The starting design was a nanobody modelled against a DUF6614 family protein from Verrucomicrobium.

Starting design: QVQLVESGGGSVQAGGSLRLSCVASGDISSVYNLGWFRQAPGKEREGVAALLSAVGGTYYADSVKGRFTVSLDNAKNTVYLQMNSLKPEDTALYYCAAARSFFSFLYRAEDVDYWGQGTQVTVSA

Target: MTHFHVWFSFKEDIPEQQGLGAVAAFLSKLCKESRAVDFHLARNNGQPPRSKLLPYHAEICFADGEALGSAMKLQAQEGIHAGLHGQMLEVIAQFHVEVFSGIAMHEANTSEAATD

In silico complex, binder last:
Amino acid sequence: MTHFHVWFSFKEDIPEQQGLGAVAAFLSKLCKESRAVDFHLARNNGQPPRSKLLPYHAEICFADGEALGSAMKLQAQEGIHAGLHGQMLEVIAQFHVEVFSGIAMHEANTSEAATD
Amino acid sequence: QVQLVESGGGSVQAGGSLRLSCVASGDISSVYNLGWFRQAPGKEREGVAALLSAVGGTYYADSVKGRFTVSLDNAKNTVYLQMNSLKPEDTALYYCAAARSFFSFLYRAEDVDYWGQGTQVTVSA
């Protein structure tokens, strides 16, 4: 699994329901079209109090890095500002991305395994 | 409020190399899509190479694949285009380009949010 994490905020005057609706619509499209495996949306609780992360979080799960790359290439052909992707970007102010590769703990000690 | 400044253009003979630089400044916190476009005389701007800094992915036009390399120095907010084995058909005005996105590559000129002023590359036979 490749785990795509994005922390984000909405533009001023965007109601939370509208903003999350636009994000969920795009992420649901990725899953419906089998480009992503699933996604999870969460609100940052502000804990611990010194957190500097943005107020919302999405995790998007891909089968592997090749699946993530293929999904991004398809989106590039459709256009950055087009369709549901463009509508999502219109409501988002700031974002920060981190990408993680899943660790199979029973395979962590084998030298023969190719991961991802 | 993003500014892109290209440098490194010039004249070179076929088979030569050039390295273009683009320094990004301003509010670049959401600028993960960086790339290079070019415009030859009488032609439309075309995508040359693109980088998605969030995941390290790259894209190259078929005409430059294997000859050009795009890279990023995060510490300097500088994207590079290394151009090797240059051909006369590579002669063009080269533009640095950026877009505010995290889930795509900068493939289409109409998706560009910020353009540089361009730097001329001339390749003589």

Every structure and outcome here was computed, and none was measured. Residues are numbered sequentially along each chain, not by an antibody scheme.

The binder's CDR3 loop set F102 and F103 into a hydrophobic patch between the target's strands and helices, while its R108, D111 and D113 hydrogen-bonded along target E78 to H81. Binder Y32, in CDR1, lay against the target strand carrying F95 and V97.

The first mutant, F103→I/F105→M, was predicted to compromise binding severely. Binder F103 had nestled among target F4, F26, F62 and their neighbours, and F105 had covered target M72, K73 and A76. The mutant could not be placed reliably, so contacts could not explain the loss.

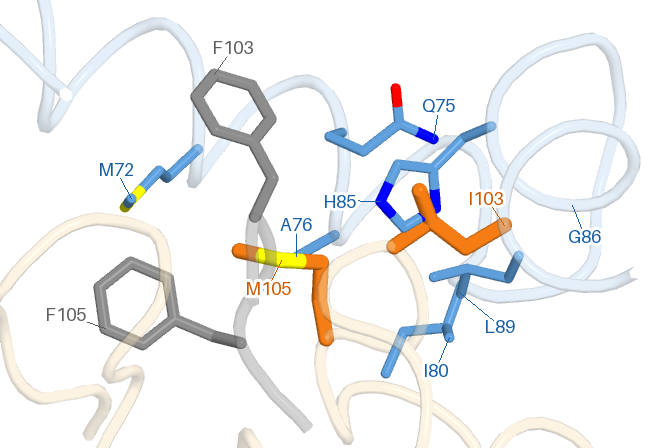
F103→I/F105→M, overlaid on the earlier pose near target M72, Q75 and A76, with old side chains gray, new ones orange and target residues blue. Throughout, dashed lines are the polar contacts of just the one model drawn; the text goes by what most predictions agree on, which may be fewer bonds.

Upon Y32→N/S104→F, the complex was predicted to form far less readily. N32 still touched target F95 but lacked the tyrosine's hydrogen bonds to the strand backbone. F104 traded serine's bond to target A76 for packing. Either loss of hydrogen bonding could have mattered.

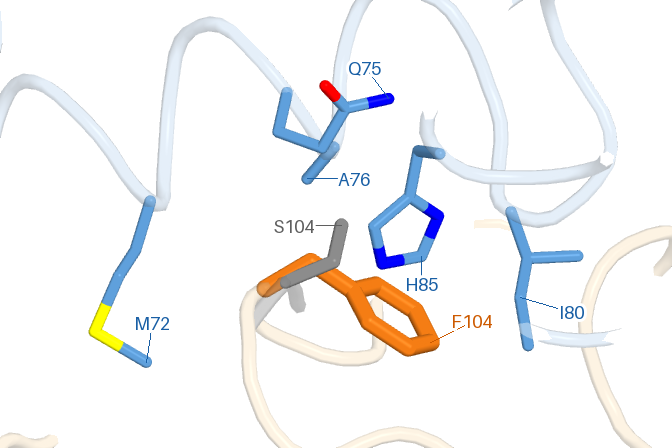
S104→F beside target Q75, A76 and I80.

After Y32→F/R108→Y, the modelled binder held on much more loosely than the start. No trustworthy pose emerged. Phenylalanine lacks tyrosine's hydroxyl and tyrosine lacks arginine's guanidinium, so bonds to the target backbone at F95, V97 and E78 were plausibly forfeited.

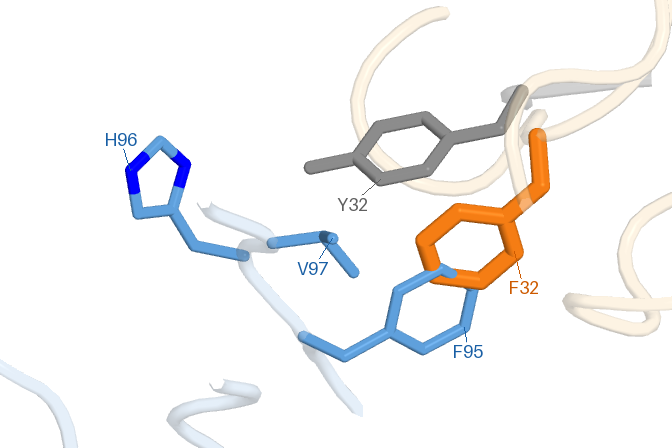
Y32→F, overlaid on the earlier pose beside target F95, H96 and V97.

With F102→Y/Y107→F, predicted affinity fell sharply. Y102 kept target F4 and V97 and reached M72, but lost V6, M88, L89, I92 and F95, while F107 only grazed target A76. A hydroxyl is costly to bury without a partner, which may have displaced the ring at 102.

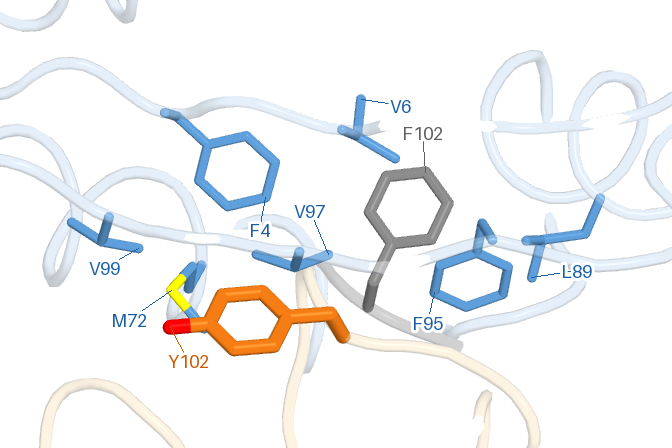
F102→Y among target F4, V6, M72 and V97.

Swapping in A99→L/D111→N gave a much weaker predicted binder. Binder A99 had only brushed target I80, whereas D111 had hydrogen-bonded to I80 and H81. Without a dependable pose, the effects of added bulk and lost charge remained unresolved.

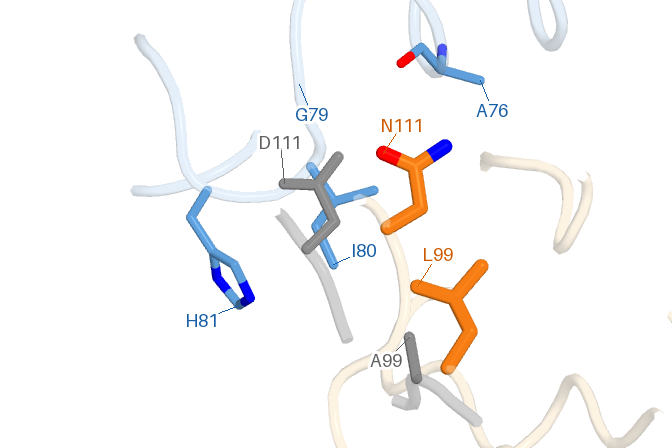
A99→L/D111→N near target G79, I80 and H81.

Making F102→Y/L106→R was expected to damage binding badly. Binder L106 had scarcely met target I80, and the mutant's placement was uncertain. The hydroxyl at 102 was again a suspect, though the new charge could also have contributed.

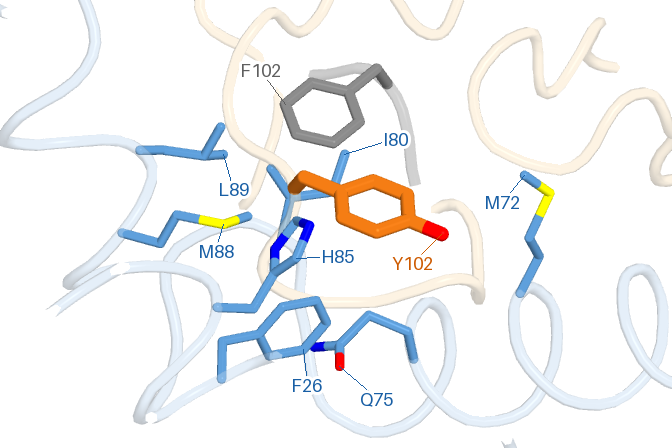
F102→Y, overlaid on the earlier pose near target H85, M88 and L89.

Upon S30→T/F102→R, the computed complex formed far less readily, with no settled pose. Binder S30 had rested on target F95. Threonine was a modest change there, whereas arginine put a charge where F102 had been surrounded by hydrocarbon, probably a poor match.

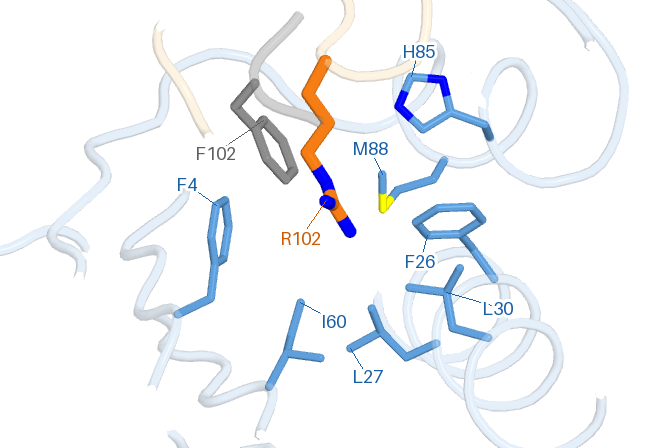
F102→R, overlaid on the earlier pose near target F4, F26 and M88.

After F102→Y/S104→M, the predicted hold was again much looser, and the pose unclear. Methionine could not reproduce serine's side-chain bond to target A76. Every mutant with Y102 had fared badly, suggesting a need for a nonpolar ring, although that replacement never appeared alone.

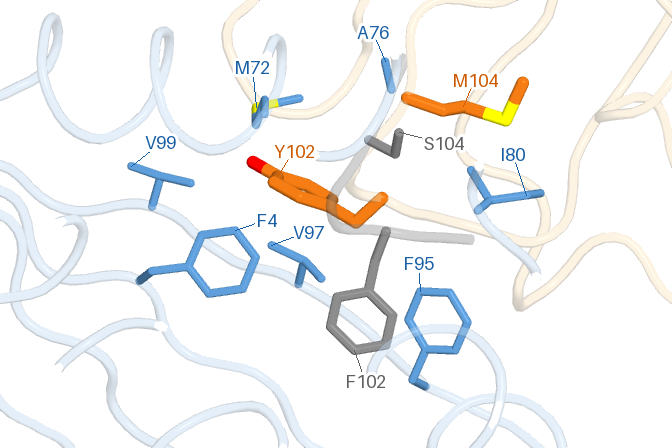
F102→Y/S104→M near target F4, A76, I80 and F95.

With G57→L/F105→L, predicted affinity rose. Glycine in CDR2 had made no lasting contact, but L57 lay against the target helix at G69, M72 and K73, while L105 only skimmed the surface F105 had covered. The bond to the backbone of target F95 passed from binder Y32 to S30. The new helix packing may have outweighed the losses, and this mutant became the best design so far.

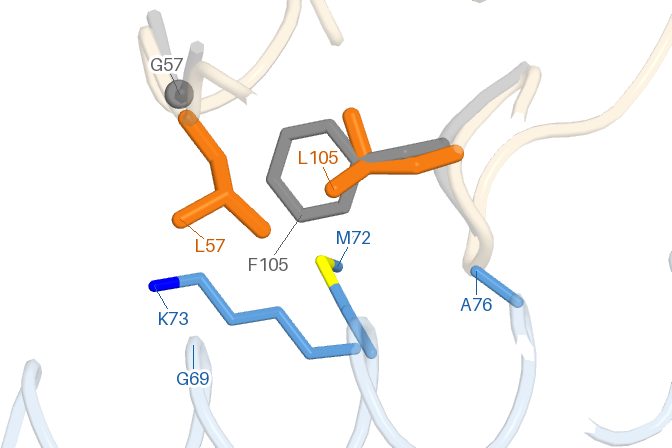
G57→L/F105→L along target G69, M72, K73 and A76.

Swapping S30→N/Y107→L into that design yielded a stronger predicted binder. N30 retained the bond to target F95 and added packing against Q94, perhaps thanks to its longer reach. L107 sat on target A76 as tyrosine had, suggesting that a ring was unnecessary there. Both replacements were carried forward.

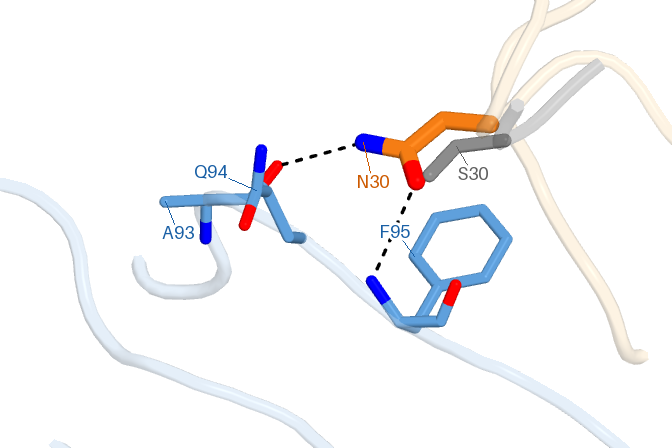
S30→N beside target A93, Q94 and F95.

Making L52→F/F103→I left expected binding about level with the best design so far. F52 kept target M72 and added F4. I103 lost target L30, A71, M72 and Q75 but reached F4 and I60, and its backbone bonded to H85. Gains may have balanced losses, and neither replacement was kept.

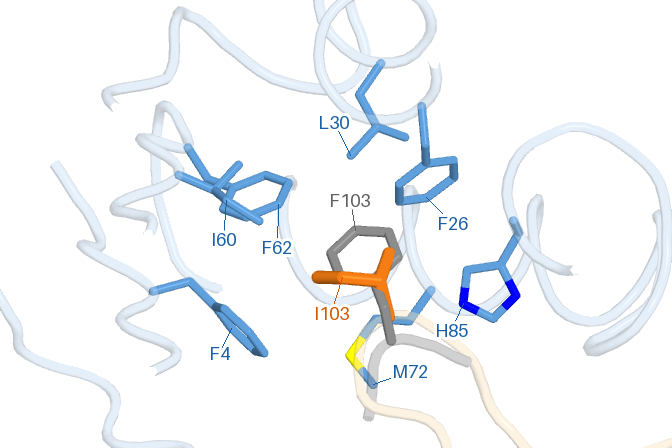
F103→I among target F4, F26, I60, F62 and H85.

Upon Y32→K/D111→N, the modelled complex formed much less readily. K32 made no stable contact where tyrosine had gripped target F95 and V97, while N111 preserved aspartate's contacts with the target loop. This pointed toward the missing tyrosine, without excluding a cost from neutralising position 111.

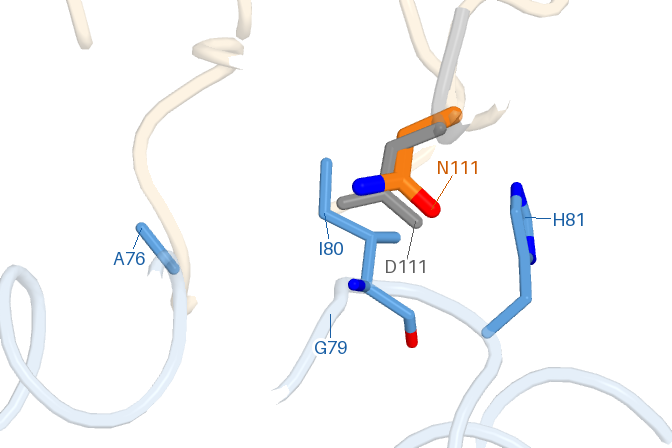
D111→N beside target G79, I80 and H81.

After S101→M/D111→E, the binder was predicted to hold on far more loosely. M101 pressed on target I80, which serine had only brushed, but E111 lost the backbone bond to target H81, and binder N30 let go of target Q94 and F95. The longer side chains may have shifted how the binder sat.

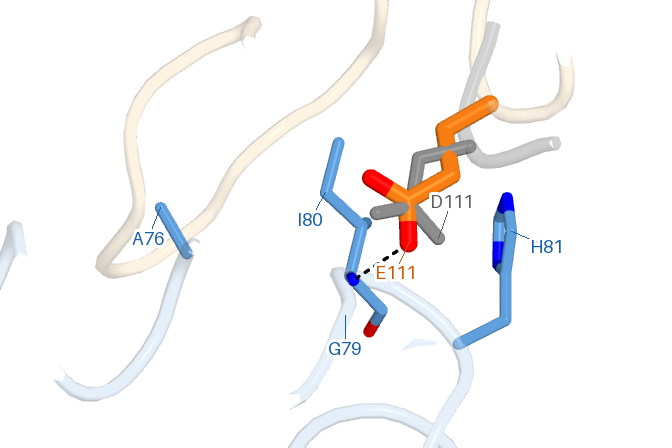
D111→E beside target G79, I80 and H81.

With L57→I/D111→F, computed affinity dropped steeply. I57 touched target L68 instead of G69 and M72. F111 lay on the target loop without hydrogen-bonding to it, and binder R108 and D113 lost their bonds there too. Packing seemed a poor substitute for this polar network.

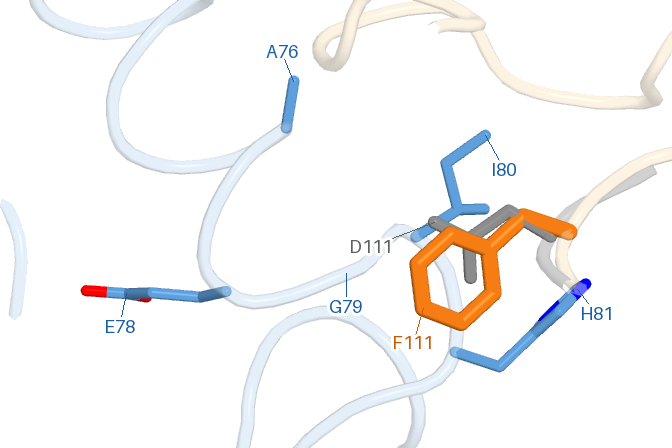
D111→F against target E78, G79, I80 and H81.

Swapping in L52→A/S104→G produced a stronger predicted binder. A52 largely withdrew from target M72, and G104 gave up the bond to target A76, while binder N33 gained target I80 and binder L57 regained K73. These contacts did not readily explain the gain, though smaller residues may have let the loops settle. This became the best design so far.

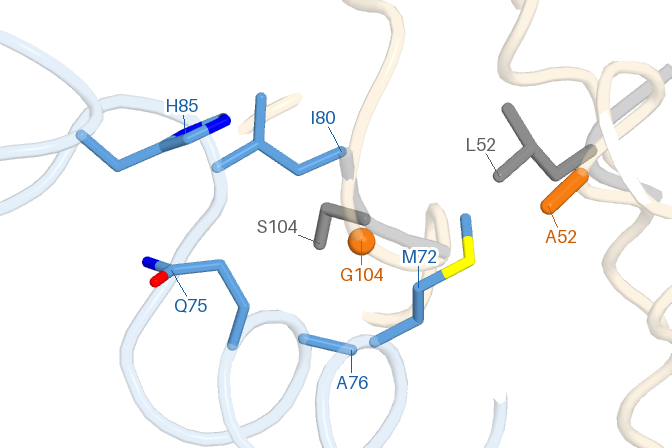
L52→A/S104→G near target M72, Q75, A76 and I80.

Making S101→K/L107→I was predicted to impair binding greatly. I107 still met target A76, but K101 brought a long, charged side chain against nonpolar target I80 and L89, which serine had hardly reached. Binder S29 and N30 lost bonds to target Q94 and A93 respectively, possibly because crowding moved the binder.

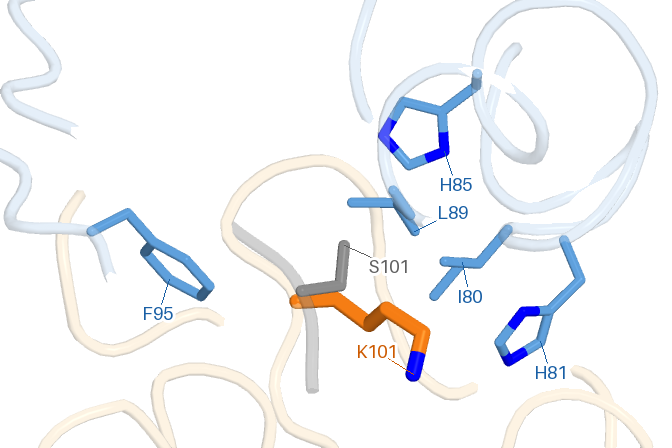
S101→K near target I80, H85 and L89.

After A54→K/F103→W, the modelled hold was looser than that of the best design so far. K54 touched target V97 as alanine had. W103 added target F4 and L68 but lost L30, and CDR1 lost bonds to target A93 and V97 while gaining one to F95. The larger ring may have fitted at the expense of contacts elsewhere, but its effect was not isolated.

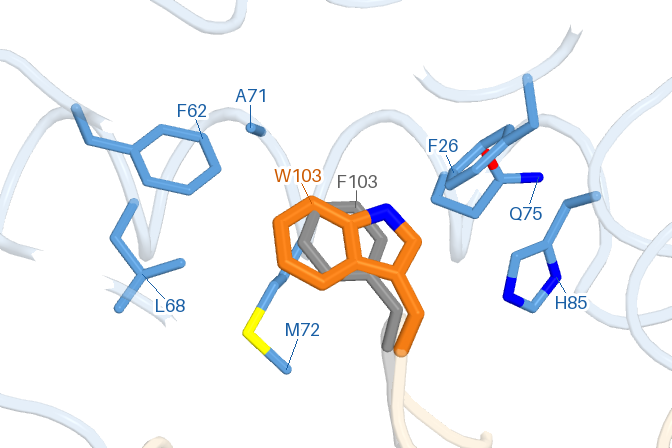
F103→W among target F26, F62, L68 and M72.

The best design overall therefore carried S30→N/L52→A/G57→L/S104→G/F105→L/Y107→L, and its predicted binding was far better than the start's.

Final design: QVQLVESGGGSVQAGGSLRLSCVASGDISNVYNLGWFRQAPGKEREGVAALASAVGLTYYADSVKGRFTVSLDNAKNTVYLQMNSLKPEDTALYYCAAARSFFGLLLRAEDVDYWGQGTQVTVSA

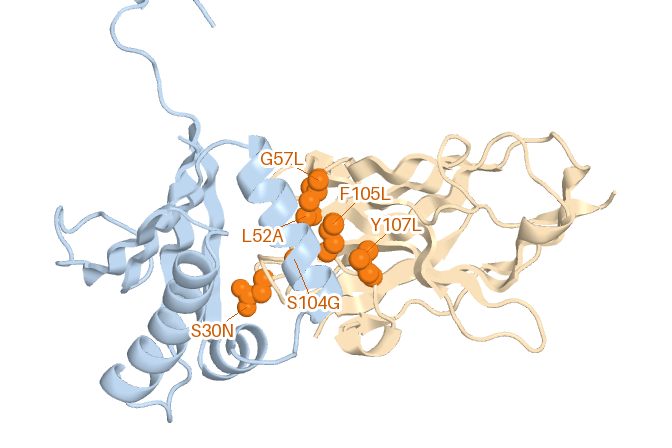
The final complex, with the target pale blue, the binder pale orange and side chains that differ from the start as orange spheres.

The predictions favored a hydrophobic centre flanked by hydrogen bonds to the target's backbone. At the centre, binder position 102 did best as phenylalanine, against target F4, V6, M88, L89, F95 and V97. Position 103 also suited phenylalanine, with isoleucine tolerated in one combination. On one flank, binder Y32 and N30 held the target strand around F95; on the other, binder R108, D111 and D113 held target E78 to H81.

The favored replacements, each judged as part of a pair, were asparagine at binder position 30, leucines at 57, 105 and 107 along the target helix, and very small residues at 52 and 104. The predictions argued against a hydroxyl or charge at 102, long side chains at 101 or 104, and giving up Y32 or D111, even for close chemical relatives.